An antibody Fv modelled against Shewanella pealeana ApaG

The starting design was an antibody Fv that sat across several strands and adjoining loops of its target, the protein ApaG from Shewanella pealeana.

Target sequence: MNQLAASVSVDVQTAYIETQSSPDEDKYLFSYTITISNLSNEAITLKSRHWCITDADGRKSEVHGTGVVGETPTIKPNSSYEYTSGTVLETPLGVMEGSYTMVDSDGNEFEAPISAFRLSIPGLLH

Starting design: VH: QITLKESGPTLVKPTQTLTLTCSFSGFSLSTSEVGIGWIRQPPGKALEWLALIYDERIKFHTTSLKTRLTISKDTSKNQVVLTMTNMDPVDTATYYCARNESPPHQWRIAYDIWGQGTTVTVSS VL: ELVLTQPPSVSAAPGQKVTISCSGSSSEFSRQTASWYQQLPGTAPKLLIYDNSKRPSGIPDRFSGSKSGTSATLGITGLQTGDEADYYCGTWDGNLFTGVFGGGTELTVL

Structure prediction before any mutation:
Amino acid sequence: MNQLAASVSVDVQTAYIETQSSPDEDKYLFSYTITISNLSNEAITLKSRHWCITDADGRKSEVHGTGVVGETPTIKPNSSYEYTSGTVLETPLGVMEGSYTMVDSDGNEFEAPISAFRLSIPGLLH
Amino acid sequence: QITLKESGPTLVKPTQTLTLTCSFSGFSLSTSEVGIGWIRQPPGKALEWLALIYDERIKFHTTSLKTRLTISKDTSKNQVVLTMTNMDPVDTATYYCARNESPPHQWRIAYDIWGQGTTVTVSS
Amino acid sequence: ELVLTQPPSVSAAPGQKVTISCSGSSSEFSRQTASWYQQLPGTAPKLLIYDNSKRPSGIPDRFSGSKSGTSATLGITGLQTGDEADYYCGTWDGNLFTGVFGGGTELTVL
């Protein structure tokens, strides 16, 4: 892992979007709002994303794509970038994890890992 | 050339169900890489977003009309169908369909191709 | 629920520059991108700007877009009488997963 990757903080907040979900049809829409903080002393640029999504039945899917929400942001030192995206699950519970491919100020690529987080409808935790 | 065209009744009575069809030419709806949205505009008023569909699992409705709207896609006919129940005179508007040039994982609005619109009058 | 606010009208003389603002009611707009649409009288809307500042093919570079925080701006230079139209900003509401349009701005070229 690049030492620069340790200076990238990824915070995630999730929400269940009930008004666009259809439990009777096994359609559960979740949003995730991600804050990417650059704690280093150099600019970094988000190039691409990779998600691994696991539902409650153990089904896995992957998402690869350039940028996030149509952008490849450059995050200045001690600054952050925030965006909201989402995914549809067939189950009321799932887990997302992955990484961003970043580019440092010298043009070198590195991976910033995204720790696993849960997607859950309200009231499932006990 | 890529075109969209709305079709359906131009006059409906209050309480009736409106069914509008958006037909496509010059591209296929067989992939989920583009969405089809419905937007209406009452006479002399602003655009109002109604619904967006990529496929039967990925579709969205304006929250205020959720119980009245149904949107579906027929890939064999290259059509999207919007159904709105319990029509009221305030629903009188020009209804547009439009292509959202955005894949579903990006969740953004870029309506790059619009139909010419169809005017629907709701009158007793 | 995210609301986009635009001035009801703006005006300028031929050849001049005008800007049209679009303000989001919450920080959700800062996490989304804006698009801009021109609606000439009696016609369907036409996409001018997407992803805050990009122009689709066929849109001249005298149309420009920018966005900072919860505010987006459409700029039009070299104003022509054919630019008289209504202009709408649009975005996505990531909390409701719905599209949103502004109230529209009537541009008059005097």

Residues are numbered sequentially along each chain. Light-chain Phe97 lay against target Ile17, Leu29, Ser31 and Gly86, while heavy-chain Phe60 met target Gln20 and Leu29. Light-chain Arg31 formed a salt bridge with target Glu82, and CDR-H3 reached target Val63, Gly70, Ser85 and Gly86. All structures and binding effects were computed, not measured, and may be mistaken.

The first mutant carried light-chain Ala34→Val, at a CDR-L1 position without steady target contact. Predicted affinity hardly moved, so the starting design remained the reference. Valine made no lasting contact either, which probably explains why its bulk mattered little.

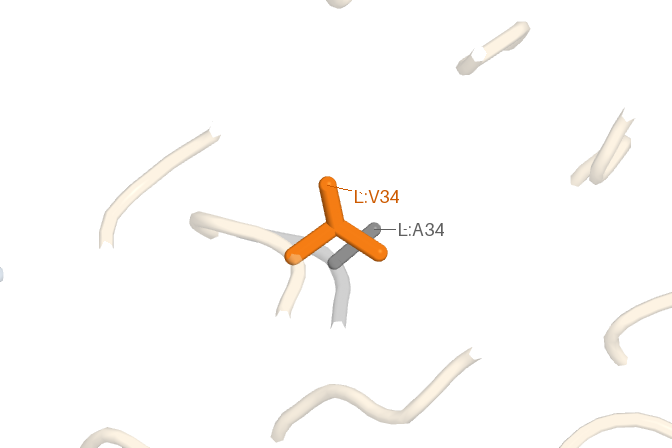
Light-chain Ala34→Val, old side chain gray and new orange, with no target residue (blue in other close-ups) near enough to draw. The close-ups each come from a single predicted structure, whose polar contacts are dashed; the discussion ignores those that don't recur across predictions.

Light-chain Thr33→Val altered a CDR-L1 residue resting on target Glu71. The mutant behaved as an improved binder in the prediction and became the reference. Valine kept that contact, and light-chain Gln32 gained a hydrogen bond to the target Thr84 backbone. Exchanging a hydroxyl for a methyl may have helped seat the loop.

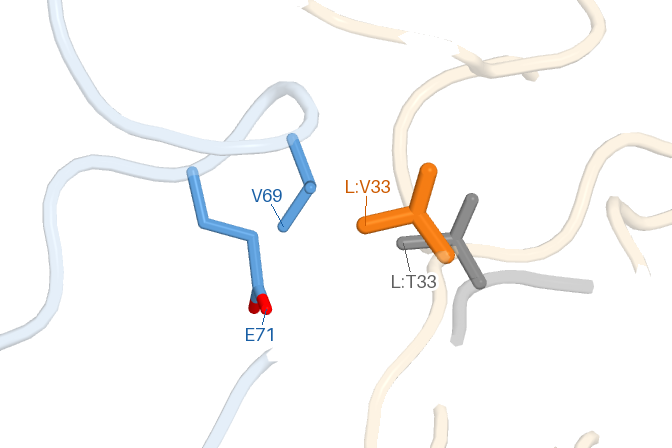
Light-chain Thr33→Val with target Val69 and Glu71.

Heavy-chain Arg108→Tyr replaced a CDR-H3 residue lying against target Gly70. The predicted direction for binding was downward. Tyrosine also reached target Val69, but heavy-chain Trp107 lost its packing on target Ser85 and its hydrogen bond to Gly86, suggesting that the new ring disturbed its neighbour.

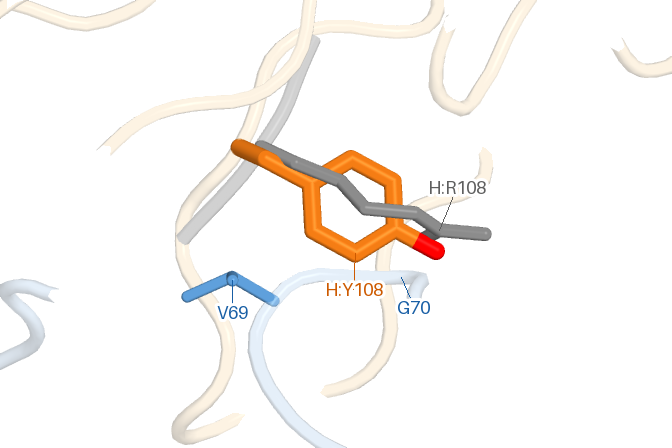
Heavy-chain Arg108→Tyr with target Val69 and Gly70.

Heavy-chain Trp107→Phe changed that neighbour, which covered target Ser85 and Gly86 and hydrogen-bonded to the latter's backbone. Predicted affinity moved upward, making this the reference. Phenylalanine kept the packing without the bond, and heavy-chain Gln106 and Arg108 settled against target Val69. A smaller side chain plausibly let the loop fit closer.

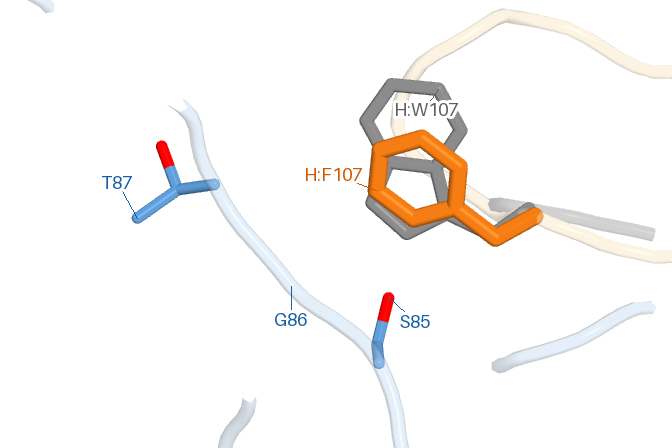
Heavy-chain Trp107→Phe with target Ser85, Gly86 and Thr87.

Heavy-chain Ala110→Lys and Asp112→Ser, both in CDR-H3 without steady contacts, came with light-chain Phe97→Met in CDR-L3, at the target's Ile17 and Leu29 patch. This mutant was modelled as a compromised binder. Methionine kept target Leu29 and gained Ser85 but lost Ile17 and Gly86. Either poorer coverage or the more positive CDR-H3 could have been responsible.

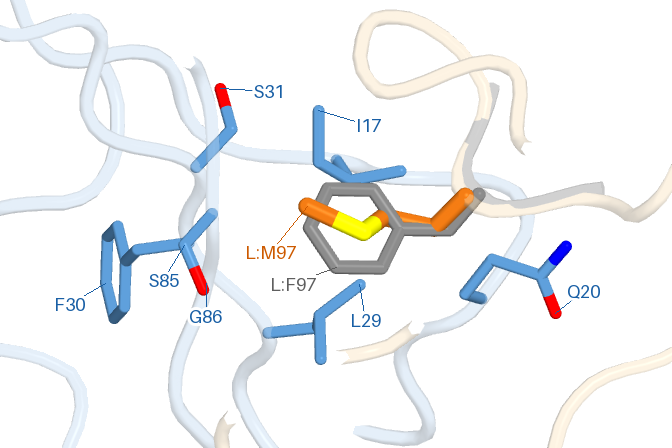
Light-chain Phe97→Met with target Ile17, Leu29, Ser31 and Ser85.

Light-chain Phe97→Met was next combined with light-chain Arg31→Ile and heavy-chain Gln106→Glu. The arginine had paired with target Glu82; the glutamine had touched target Arg49 and Val69 and bonded to backbone at Thr66 and Gly70. Predicted binding pointed steeply downward. Glutamate formed a salt bridge with target Arg49, but isoleucine gave up the Glu82 bridge and the Tyr83 and Thr84 contacts. The light-chain losses may have outweighed any gain.

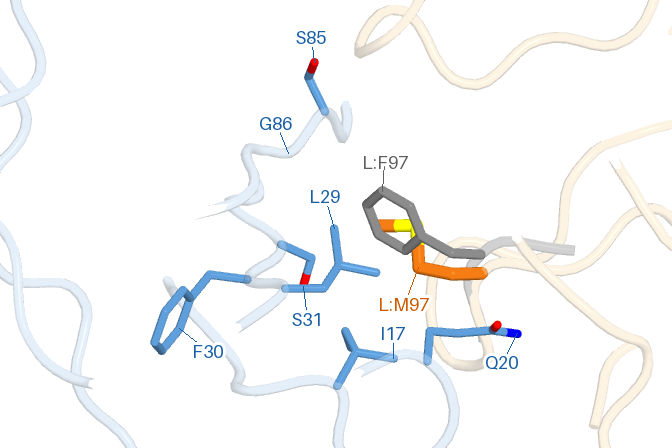
Light-chain Phe97→Met with target Ile17, Gln20, Leu29 and Ser31.

Heavy-chain Phe107→Asn, light-chain Val33→Tyr and light-chain Leu96→Phe changed residues that met target Ser85 and Gly86, Glu71, and Gln20, respectively. Computed affinity fell sharply. Asparagine and tyrosine traded packing for hydrogen bonds to target Thr84 and Glu71, while the backbone bond to Gln20 survived. The new bonds may not have repaid the cost of shedding water, though no mutation could be blamed individually.

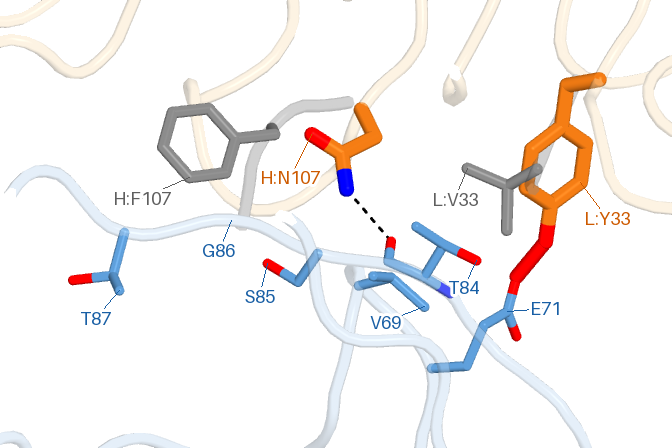
Heavy-chain Phe107→Asn and light-chain Val33→Tyr with target Glu71, Thr84, Ser85 and Gly86.

Heavy-chain Gln106→Phe, beside target Arg49 and Val69, came with heavy-chain Glu33→Asp and Ala110→Arg, where neither old residue held a contact. The mutant behaved as a weaker predicted binder. Phenylalanine spread over target Arg49 and Val68 to Gly70 but lacked glutamine's hydrogen bonds, and light-chain Arg31 lost its salt bridge. Extra packing perhaps failed to replace those polar contacts.

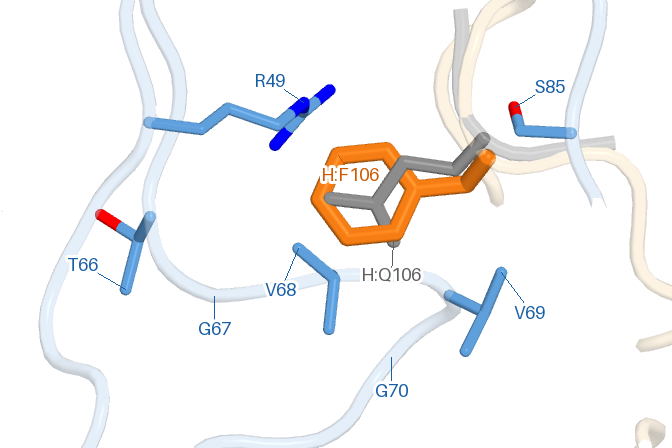
Heavy-chain Gln106→Phe with target Arg49, Val68, Val69 and Gly70.

Heavy-chain Gln106→Glu returned at that same site, with heavy-chain Pro104→Glu and Asp112→Asn at non-contacting CDR-H3 positions. The predicted direction was slightly upward, and all three entered the reference. Only heavy-chain Glu106 engaged the target, through a salt bridge to Arg49. Charge pairing was a plausible contributor, but its effect was not isolated.

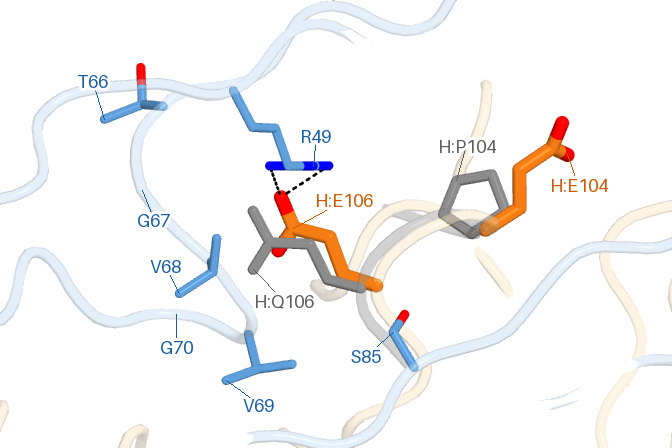
Heavy-chain Gln106→Glu and Pro104→Glu with target Arg49, Thr66 and Val69.

Heavy-chain Glu56→Tyr, at a CDR-H2 position without steady contact, accompanied light-chain Asp51→Gln and Lys54→Gln in CDR-L2, where both residues met target Gly70. Predicted affinity moved downward. Tyrosine reached target Glu25 and light-chain Gln51 bonded to target Gly70, but light-chain Gln54 let go. Packing lost between CDR-H3 and target Arg49 and Val69 may have contributed.

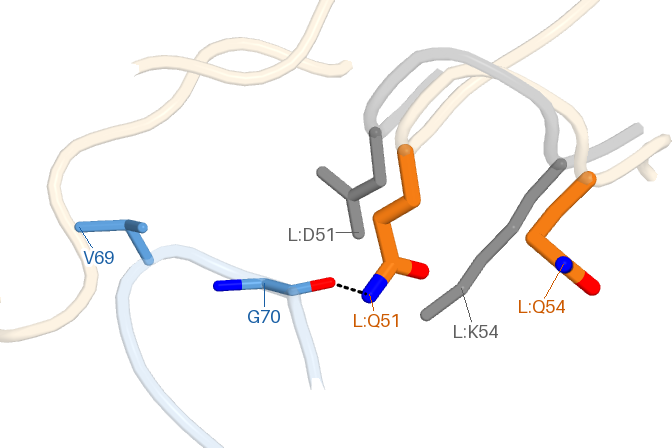
Light-chain Asp51→Gln and Lys54→Gln with target Val69 and Gly70.

Heavy-chain Phe107→Thr removed the ring over target Ser85 and Gly86. The mutant was predicted to bind about as well as the reference, which stayed unchanged. Threonine held no steady contact, but heavy-chain Glu106 gained contacts with target Val68 and Val69. The loop apparently compensated, so a ring seemed dispensable here.

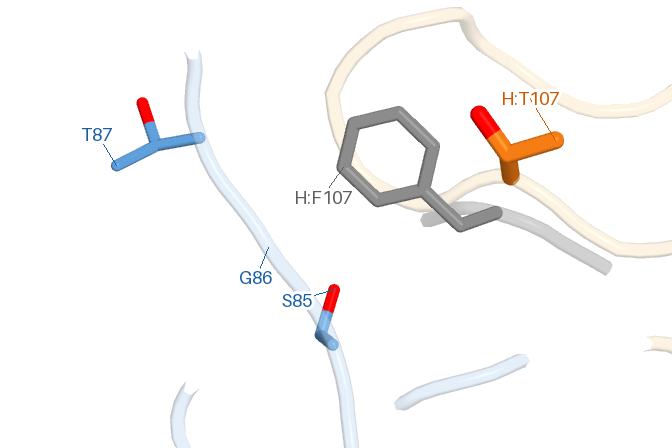
Heavy-chain Phe107→Thr with target Ser85, Gly86 and Thr87.

Heavy-chain Ile109→Arg altered a CDR-H3 residue with no regular target partner. The computed direction for binding was downward. Arginine reached target Gly70, but heavy-chain Arg108 lost that same contact and heavy-chain Phe107 left target Gly86. The long, charged side chain may have displaced its neighbours.

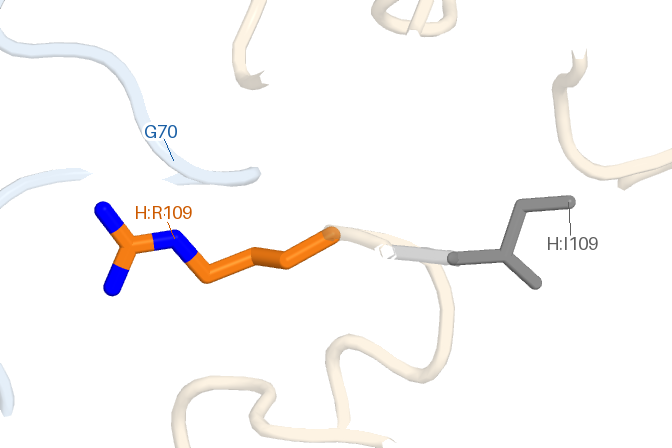
Heavy-chain Ile109→Arg with target Gly70.

Heavy-chain Phe60→Tyr and light-chain Phe97→His changed the rings meeting target Leu29, while light-chain Arg31→Thr changed the partner of target Glu82. Predicted affinity dropped a long way. Tyrosine preserved its contacts, histidine lost target Ser85 and Gly86, and threonine bonded to target Thr84 but could not form a salt bridge. Lost charge pairing and added polarity at a hydrophobic patch were both likely costs.

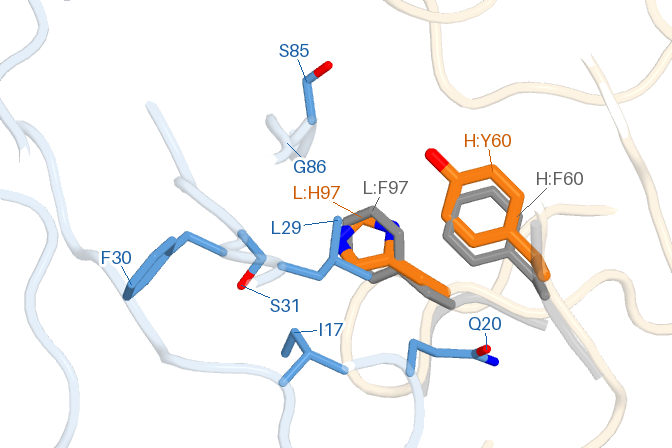
Light-chain Phe97→His and heavy-chain Phe60→Tyr with target Ile17, Gln20 and Leu29.

Heavy-chain His105→Pro came with light-chain Glu28→Asp and Asn95→Ser. The histidine had contacted target Arg49, Val63 and Ser85; the others only grazed target Thr84 and Ile17, respectively. The mutant was modelled as a slightly improved binder and became the reference. Proline lost the bond to target Arg49 but kept the other contacts, and heavy-chain Glu106 bonded to the target Val69 backbone. Proline may have steadied CDR-H3, although the three effects were not separated.

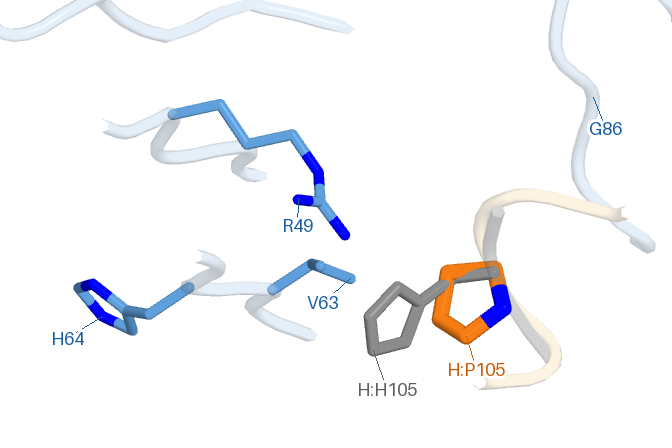
Heavy-chain His105→Pro with target Arg49 and Val63.

Heavy-chain Phe60→Met, light-chain Arg31→Leu and light-chain Phe97→His again changed the residues facing target Leu29 and Glu82. Predicted binding went sharply downward. Methionine lost target Leu29, histidine lost Ser85 and Gly86, and leucine lay along Glu82 to Thr84 without a salt bridge. This again suggested that the rings, the charge or both mattered.

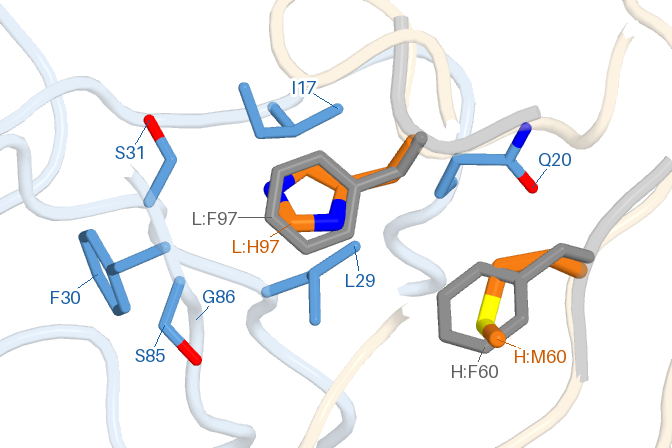
Light-chain Phe97→His and heavy-chain Phe60→Met with target Gln20, Leu29, Ser85 and Gly86.

Light-chain Lys54→His replaced a residue hydrogen-bonded to the target Gly70 backbone. Predicted affinity barely moved, and the reference stood. Histidine made no lasting contact, implying that the bond contributed little.

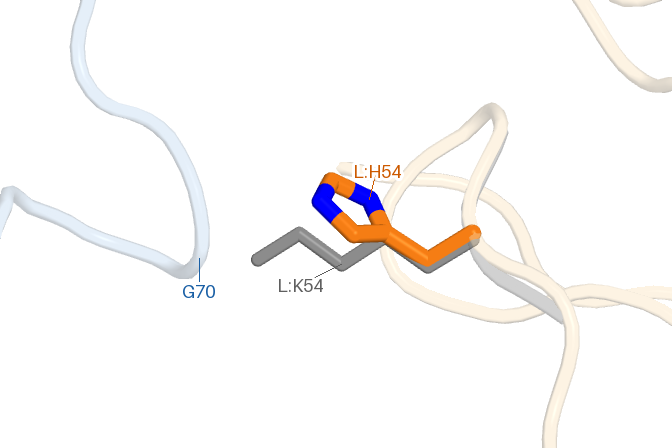
Light-chain Lys54→His with target Gly70.

The best design carried heavy-chain Pro104→Glu, His105→Pro, Gln106→Glu, Trp107→Phe and Asp112→Asn, with light-chain Glu28→Asp, Thr33→Val and Asn95→Ser. It was predicted to bind far better than the start, and its interface was modelled with confidence.

Final design: VH: QITLKESGPTLVKPTQTLTLTCSFSGFSLSTSEVGIGWIRQPPGKALEWLALIYDERIKFHTTSLKTRLTISKDTSKNQVVLTMTNMDPVDTATYYCARNESPEPEFRIAYNIWGQGTTVTVSS VL: ELVLTQPPSVSAAPGQKVTISCSGSSSDFSRQVASWYQQLPGTAPKLLIYDNSKRPSGIPDRFSGSKSGTSATLGITGLQTGDEADYYCGTWDGSLFTGVFGGGTELTVL

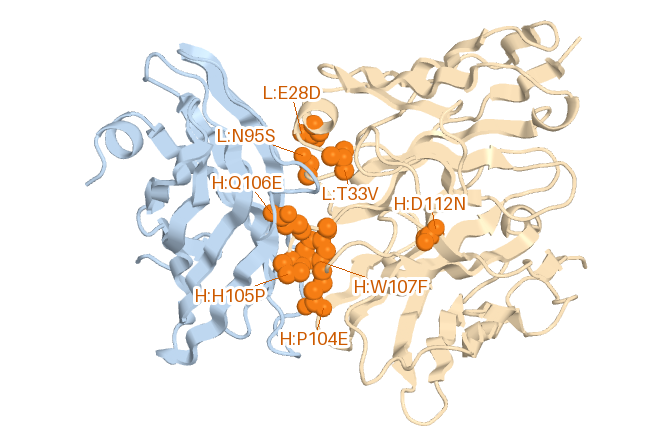
The final complex, target pale blue and binder pale orange, with side chains that differ from the start as orange spheres.

Overall, the predictions favored keeping phenylalanines at light-chain 97 and heavy-chain 60 around target Leu29, and light-chain Arg31 opposite target Glu82, although these were only changed in combinations. Single mutations supported valine at light-chain 33 and something smaller than tryptophan at heavy-chain 107, where phenylalanine and threonine fared alike. More tentatively, the predictions favored heavy-chain Glu106 facing target Arg49 and heavy-chain Pro105 against target Val63. They disfavored tyrosine at heavy-chain 108, arginine at heavy-chain 109, and combinations that removed light-chain Arg31 and Phe97 together. A new contact was often a poor bargain when neighbouring residues lost theirs.